A nanobody against an ArsR family regulatory protein

The surface covered by the binder in this study is a patch of helix, strand and connecting loop on an ArsR family regulatory protein from Bacillota. It is largely polar, with acidic and basic side chains close together. The binder is a nanobody of 112 residues. All structures and outcomes here are computed, and none has been confirmed by experiment.

Target sequence, possibly one domain of the protein: MANRGEDDMNLLPALKALADENRLKIIVLLRRENYCVNALAHRLELSEAAISQHLKVLREADLVVGEKISYWVHYHVKEQNLKKIGLMLENLEDHIDVPPECQEDHERDCCN

Starting nanobody: EVQLVESGGGLVQAGGSLRLSCVASGIIDDLYVMAWYRQPPGNERDWVATINRYGTYYADSVKGRFTVSRDNAKNTLYLQMNSLEPEDTATYYCWDADEEIWGQGTLVTVSS

In silico complex, binder last:
Amino acid sequence: MANRGEDDMNLLPALKALADENRLKIIVLLRRENYCVNALAHRLELSEAAISQHLKVLREADLVVGEKISYWVHYHVKEQNLKKIGLMLENLEDHIDVPPECQEDHERDCCN
Amino acid sequence: EVQLVESGGGLVQAGGSLRLSCVASGIIDDLYVMAWYRQPPGNERDWVATINRYGTYYADSVKGRFTVSRDNAKNTLYLQMNSLEPEDTATYYCWDADEEIWGQGTLVTVSS
Repeated sequence: MANRGEDDMNLLPALKALADENRLKIIVLLRRENYCVNALAHRLELSEAAISQHLKVLREADLVVGEKISYWVHYHVKEQNLKKIGLMLENLEDHIDVPPECQEDHERDCCN
Repeated sequence: EVQLVESGGGLVQAGGSLRLSCVASGIIDDLYVMAWYRQPPGNERDWVATINRYGTYYADSVKGRFTVSRDNAKNTLYLQMNSLEPEDTATYYCWDADEEIWGQGTLVTVSS
């Protein structure tokens, strides 16, 4: 497995993946202990199918990874990627393009 | 780029002890989820132990005999292996969940 490089998080898909109460709860639980699908389902009182779908969304956004432990797949949060999202939010201007600044010296044309 | 280098393997008599080290190199400040796996000769790679920020977890076959620990200041993961049995003979691999990378492995041979 190769490293992803310096600029490997896409902010918008990651934020969309985190924009769900149950997926946030999954992140919190996974940061506390290793869980498999059925343990998460029990803990959150959701079906295993629902948990599997939430994990799929998180995995496709590169926020979690599965680890085979004996006969079960346990999930872990990719902590560096969560940290990267936080830093990107603090520096949005580096990651989100906006229309160019006004070219005229008349501030009224830009703000009125 | 992050690389993992295991060391400390070798030949030991049954009942003996070894301590494995896994040094992470490159740009890595936080080792949140790391694990040890082992691959016995002619078999698949099996999970041994995991460490995260909240605790340590062990395969049933090694509980009470092996201890995983880490030193974040040195970017080093350890596996203390006591009461070794011939069934512990394997190549031991270090794994980093955040980077999804493996070390090259270190061979442990336990003779009876």

Residues are numbered sequentially along each chain, without an antibody numbering scheme. Each mutant is made from, and compared with, the best design so far, called the working design. At first this is the starting nanobody, which has no reliable modelled position on the target.

1. With V33L in CDR1 and E100F in CDR3, predicted affinity goes down. One change enlarges a hydrophobic side chain, and the other trades an acid for an aromatic ring. Neither parent nor mutant docks reliably, so contacts cannot explain the decline, and it cannot be assigned to either change.

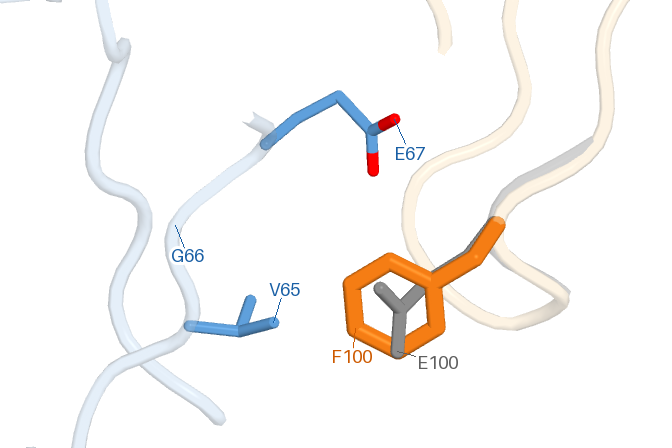
E100F near target Val65, Gly66 and Glu67, with the old binder laid onto the new pose; the old side chain is gray, the new one orange and the target's residues blue. Throughout, dashed lines are the polar contacts of just the one model drawn; the text goes by what most predictions agree on, which may be fewer bonds.

2. When it comes to D30E in CDR1, modelled binding stays about where it was. The change keeps the negative charge and adds one methylene. Binder Glu30 makes no consistent contact with the target, which fits the lack of effect.

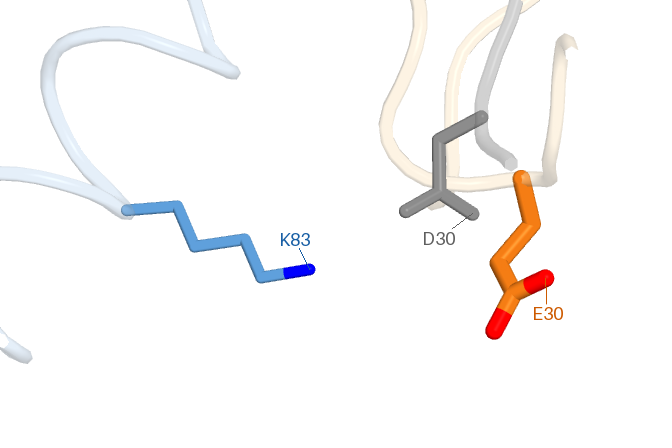
D30E, shown with target Lys83.

3. Against the target, the E100D mutant is predicted to perform worse than the working design. The acid remains, but on a shorter side chain. Reach may therefore matter at this position, although neither placement is certain enough to show a lost contact.

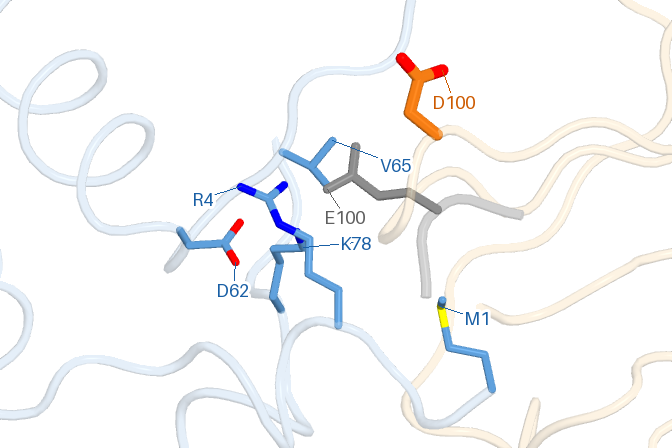
E100D, shown with target Met1, Arg4, Asp62, Val65 and Lys78.

4. For D98F in CDR3, the binding outlook is likely negative. A small hydrogen-bond acceptor gives way to a bulky nonpolar ring. The complex is poorly defined before and after, so the cause remains open.

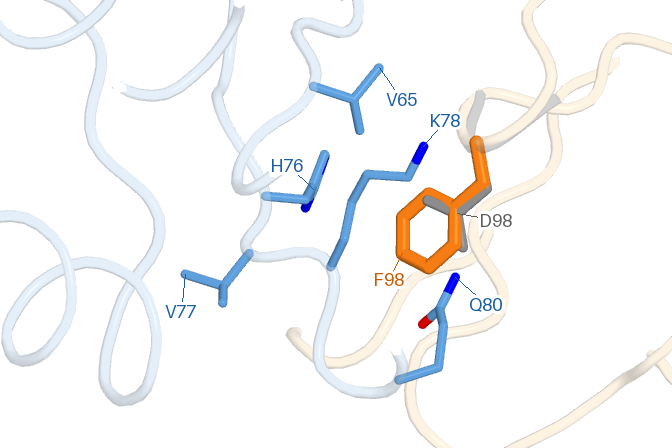
D98F with target Val65, His76, Val77, Lys78 and Gln80, the old binder laid onto the new pose.

5. Predicted affinity for the R53E mutant goes down. This change reverses a charge in CDR2. The position may disfavor an acid, but with no dependable placement for either design, the contacts cannot say why.

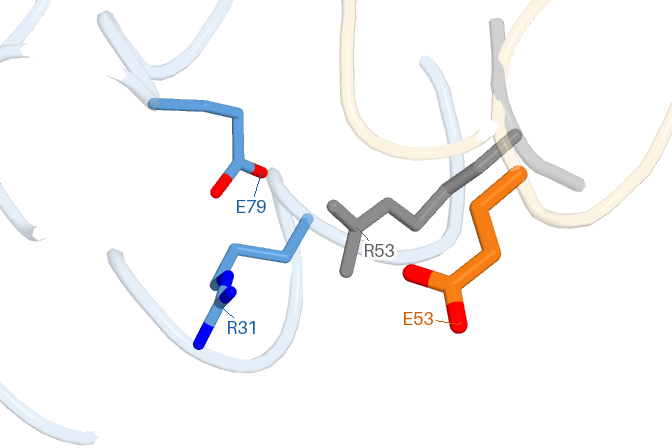
R53E, shown with target Arg31 and Glu79.

6. When T50R in CDR2 is combined with E100D, modelled binding gets worse. The nanobody still finds no settled position. E100D was already unfavorable alone, so this result says little about the long, basic arginine at binder position 50.

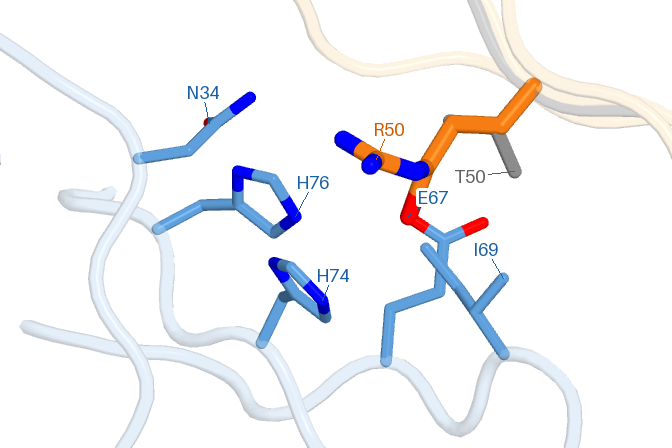
T50R with target Asn34, Glu67, Ile69, His74 and His76, the old binder laid onto the new pose.

7. The R53P mutant is predicted to perform better than the working design. The nanobody now has a defined position on the target, although binder Pro53 itself only grazes target Glu79. So light a contact hardly explains the gain. Proline restricts the backbone and may hold CDR2 in a suitable shape, and removing the bulky arginine may also help. R53P is carried forward.

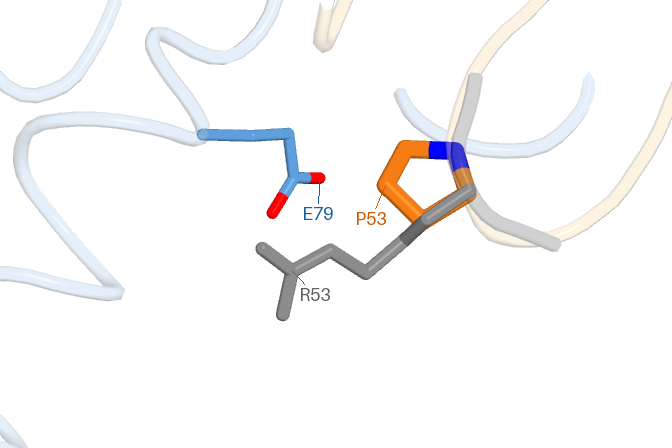
R53P beside target Glu79, with the old binder laid onto the new pose.

8. For N52K in CDR2, the binding outlook is likely neutral. Binder Asn52 hydrogen-bonds to the backbone of target Arg31, whereas the longer lysine bonds to the backbone of target Leu30. Binder Tyr54 meanwhile loses its hydrogen bond to target Arg31. The exchange appears roughly even, and the working design keeps Asn52.

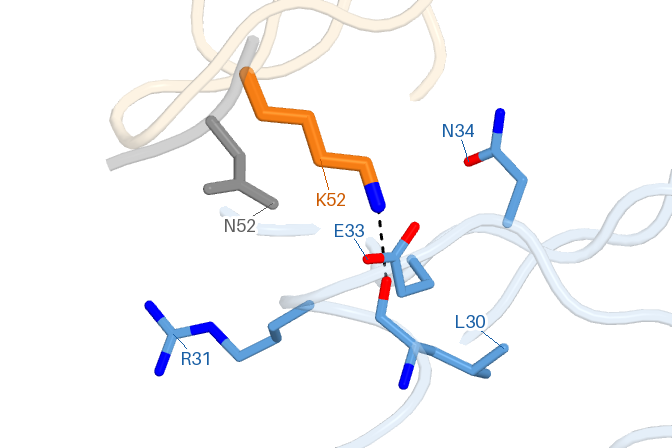
N52K, shown with target Leu30, Arg31, Glu33 and Asn34.

9. With Y32L in CDR1, predicted affinity goes down. Binder Tyr32 lies against target Glu79, Gln80 and Lys83, and hydrogen-bonds to that lysine. Leucine has neither the broad ring nor the hydroxyl, and the mutant no longer docks reliably. A purely aliphatic side chain seems a poor match for this polar stretch of helix.

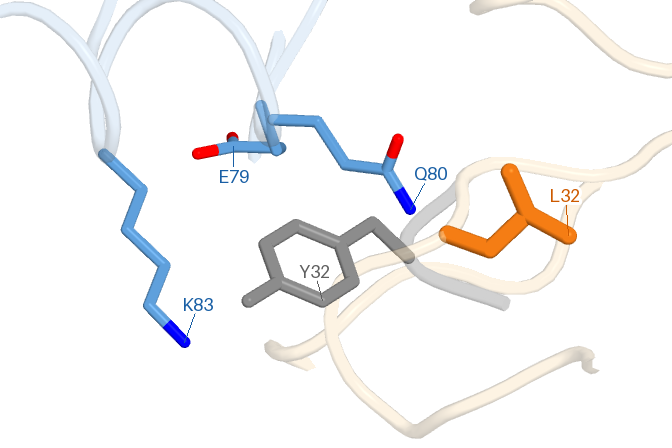
Y32L, shown with target Glu79, Gln80 and Lys83.

10. When it comes to V33S, modelled binding stays about the same. Binder Val33 rests against target Glu79, while serine instead hydrogen-bonds to the backbone of target Val77. Binder Pro53 also settles more fully against target Glu79, perhaps making up for the missing valine. The change is not retained.

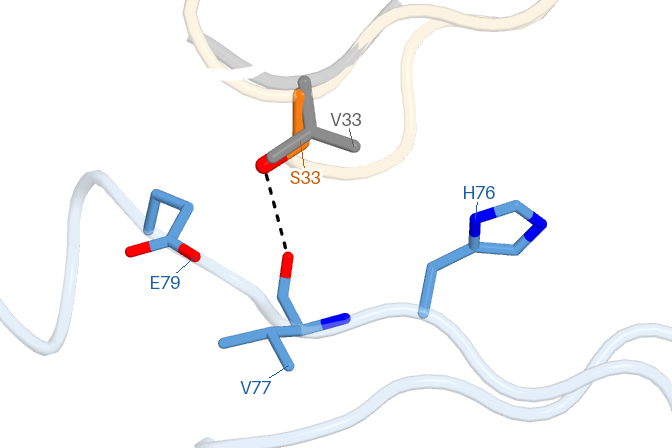
V33S, shown with target His76, Val77 and Glu79.

11. The P53D mutant is predicted to perform far worse than the working design. The light contact between binder Pro53 and target Glu79 gives way to an uncertain placement of the whole nanobody. Aspartate frees the backbone and would bring a negative charge near that glutamate. Repulsion would also fit the decline with R53E, but charge is unlikely to be the whole story, since proline outperforms arginine too.

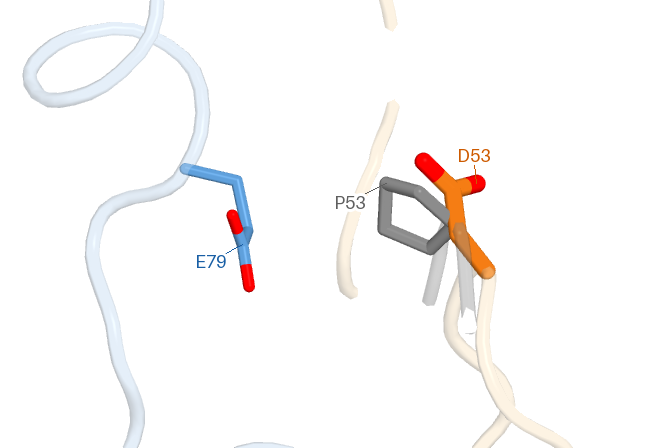
P53D, shown with target Glu79.

12. For Y32D together with E100G, the binding outlook is likely very negative. In the working design, binder Tyr32 covers target Glu79, Gln80 and Lys83. Binder Glu100 touches target Val65 and forms a salt bridge with target Lys78, despite the nearby like charge of target Asp62. The mutant gives up both the ring and the bridging acid, and its placement becomes unreliable. The two effects cannot be separated.

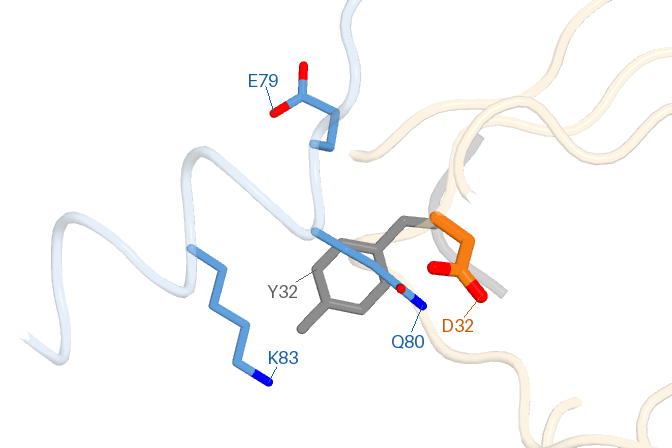
Y32D with target Glu79, Gln80 and Lys83, the mutant laid onto the earlier design's pose.

13. With D98V and E100G, predicted affinity falls steeply. Binder Asp98 lies against target Lys78 and Gln80 and hydrogen-bonds to the backbone of target Glu79 and Gln80. A valine side chain cannot accept such bonds, and glycine cannot keep the salt bridge to target Lys78. No defined complex remains. The CDR3 acids seem important, though their individual shares are unknown.

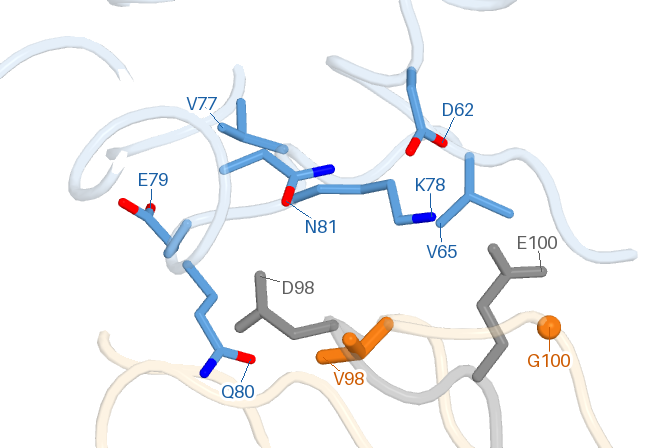
D98V and E100G, shown with target Asp62, Val65, Val77, Lys78, Glu79, Gln80 and Asn81.

14. When it comes to W95S in CDR3, modelled binding gets much worse. The indole of binder Trp95 spreads across Val65, Glu67 and His76 on the target's strands. Serine is far too small to cover that area, and the docking becomes uncertain. The tryptophan probably serves as a central packing anchor.

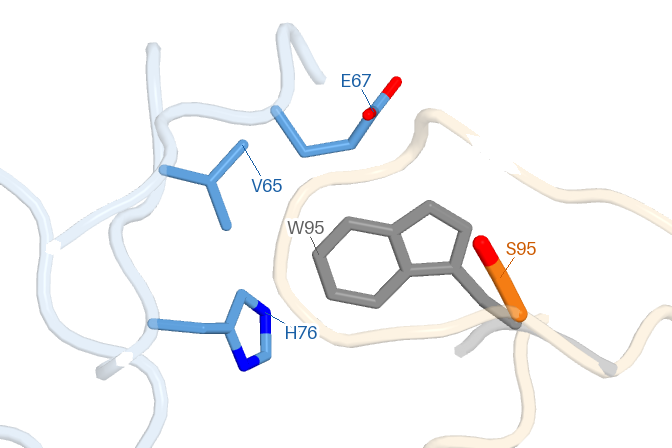
W95S with target Val65, Glu67 and His76, the mutant laid onto the earlier design's pose.

15. The A97I mutant is predicted to perform worse than the working design. The methyl group of binder Ala97 sits against target His76, and with isoleucine the nanobody loses its defined position. The likely reason is crowding, as a larger, branched side chain may not fit where a methyl already makes contact.

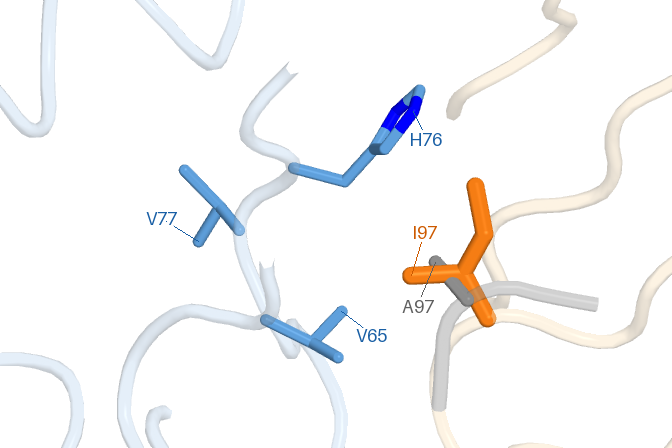
A97I, shown with target Val65, His76 and Val77.

16. For Y57H in CDR2, the binding outlook is likely positive. Binder Tyr57 hydrogen-bonds to the backbone of target Arg31 and leans on target Arg32. Histidine keeps both interactions, adds a hydrogen bond to the backbone of Arg32 and also touches target Glu33. The smaller ring, with its polar nitrogens, appears to fit more closely where the target's helix turns into a loop. Y57H joins R53P in the working design.

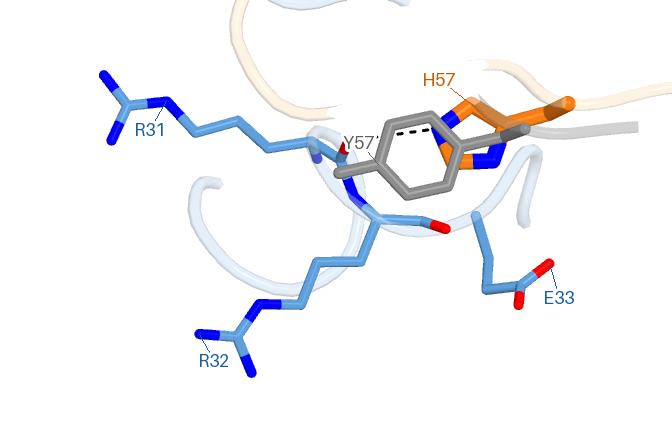
Y57H, shown with target Arg31, Arg32 and Glu33.

17. With V33S, now made alongside binder His57, predicted affinity stays about the same. Serine again trades the valine's contact with target Glu79 for a hydrogen bond to the backbone of target Val77. This time the backbone of binder Asp30 also loses a hydrogen bond to target Gln80. Gains and losses seem to cancel, and the working design keeps Val33.

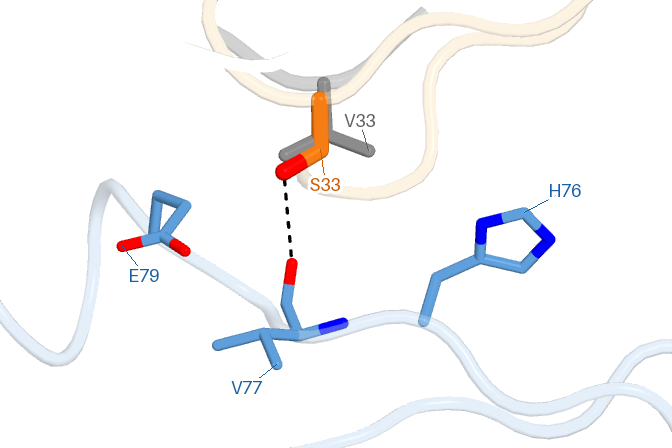
V33S, shown with target His76, Val77 and Glu79.

18. When V33S and N52K are made together, modelled binding gets much better. Binder Ser33 touches target His76, where valine touched Glu79. Binder Lys52 replaces the asparagine's bond to the backbone of target Arg31 with hydrogen bonds to the backbone of target Leu30, Glu33 and Tyr75, and lies along target Arg31, Glu33 and His76. Backbone carbonyls are natural partners for a lysine's ammonium group. Elsewhere, binder Asp29 gains a salt bridge to target Lys83, binder Pro53 meets target Arg31, and binder Tyr54 forms a backbone-to-backbone hydrogen bond with that arginine. In exchange, binder Tyr32 lets go of target Lys83, and binder Tyr37 loses its hydrogen bond to target His76. Each change was neutral alone, so the smaller serine may give the lysine room to settle. However, N52K was tested alone only before Y57H, so binder His57 may also contribute. Both changes are carried forward.

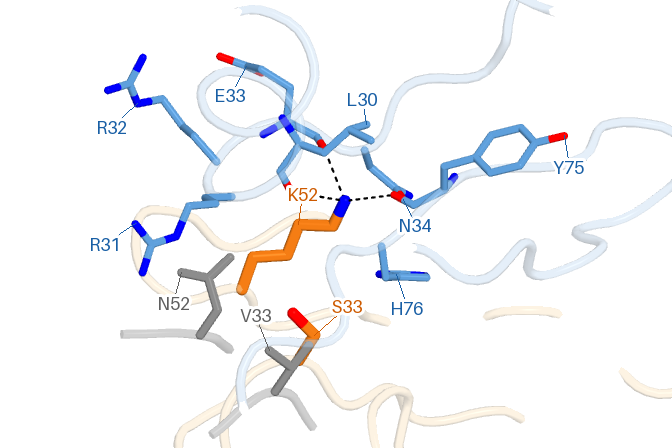
N52K and V33S, shown with target Leu30, Arg31, Arg32, Glu33, Asn34, Tyr75 and His76.

19. The K52D mutant is predicted to perform far worse than the working design. Binder Lys52 reaches the backbone of target Leu30, Glu33 and Tyr75, whereas the aspartate mutant has no dependable placement. Aspartate is short, cannot donate hydrogen bonds to carbonyls and would bring like charge toward target Glu33. Asparagine and lysine are both donors, which may explain why the site accepts them.

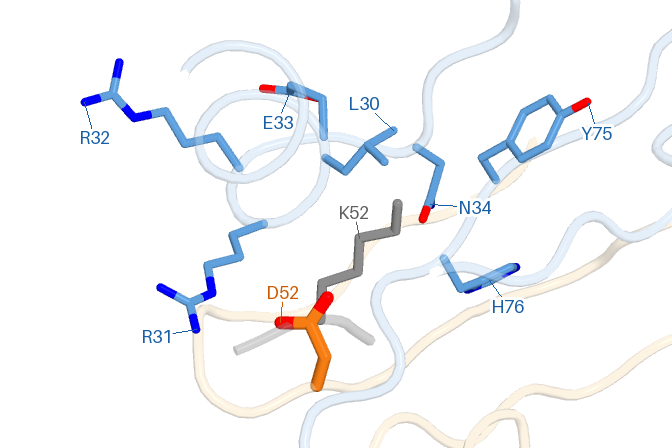
K52D, shown with target Leu30, Arg31, Arg32, Glu33, Asn34, Tyr75 and His76.

The best design overall is mutant 18, which carries V33S, N52K, R53P and Y57H. Its interface is modelled with confidence, and it is predicted to bind far better than the starting nanobody.

Final sequence: EVQLVESGGGLVQAGGSLRLSCVASGIIDDLYSMAWYRQPPGNERDWVATIKPYGTHYADSVKGRFTVSRDNAKNTLYLQMNSLEPEDTATYYCWDADEEIWGQGTLVTVSS

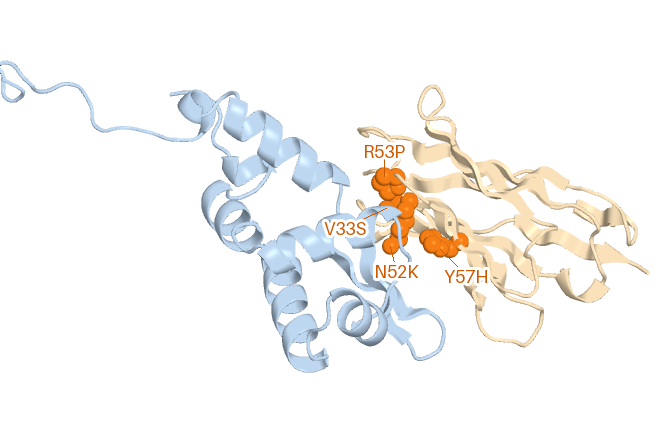
The whole final complex, with the target pale blue, the binder pale orange and the side chains that differ from the start as orange spheres.

Along target Leu30 to Asn34, the predictions favor a CDR2 that hydrogen-bonds to the exposed backbone. This means a long donor, lysine, at binder position 52, accompanied by a small serine at 33, with proline at 53 and histidine at 57. Binder Tyr54 adds a backbone bond to target Arg31.

On the target's strands, the predictions favor a large aromatic side chain at binder position 95, covering target Glu67 and His76, and a small one at 97. Framework residues also take part, though they were never varied: binder Tyr37 bonds to target Glu67, and binder Trp47 rests on target Ile69.

From target Lys78 to Lys83, the favored arrangement is tyrosine at binder position 32 and acids on either side. Binder Asp98 bonds to the backbone of target Glu79 and Gln80, binder Glu100 pairs with target Lys78, and binder Asp29 pairs with target Lys83. The predictions argue against acids at binder positions 52 and 53, losing the rings at 32 or 95, adding bulk at 97, and shortening or removing the acidic side chains at 98 and 100.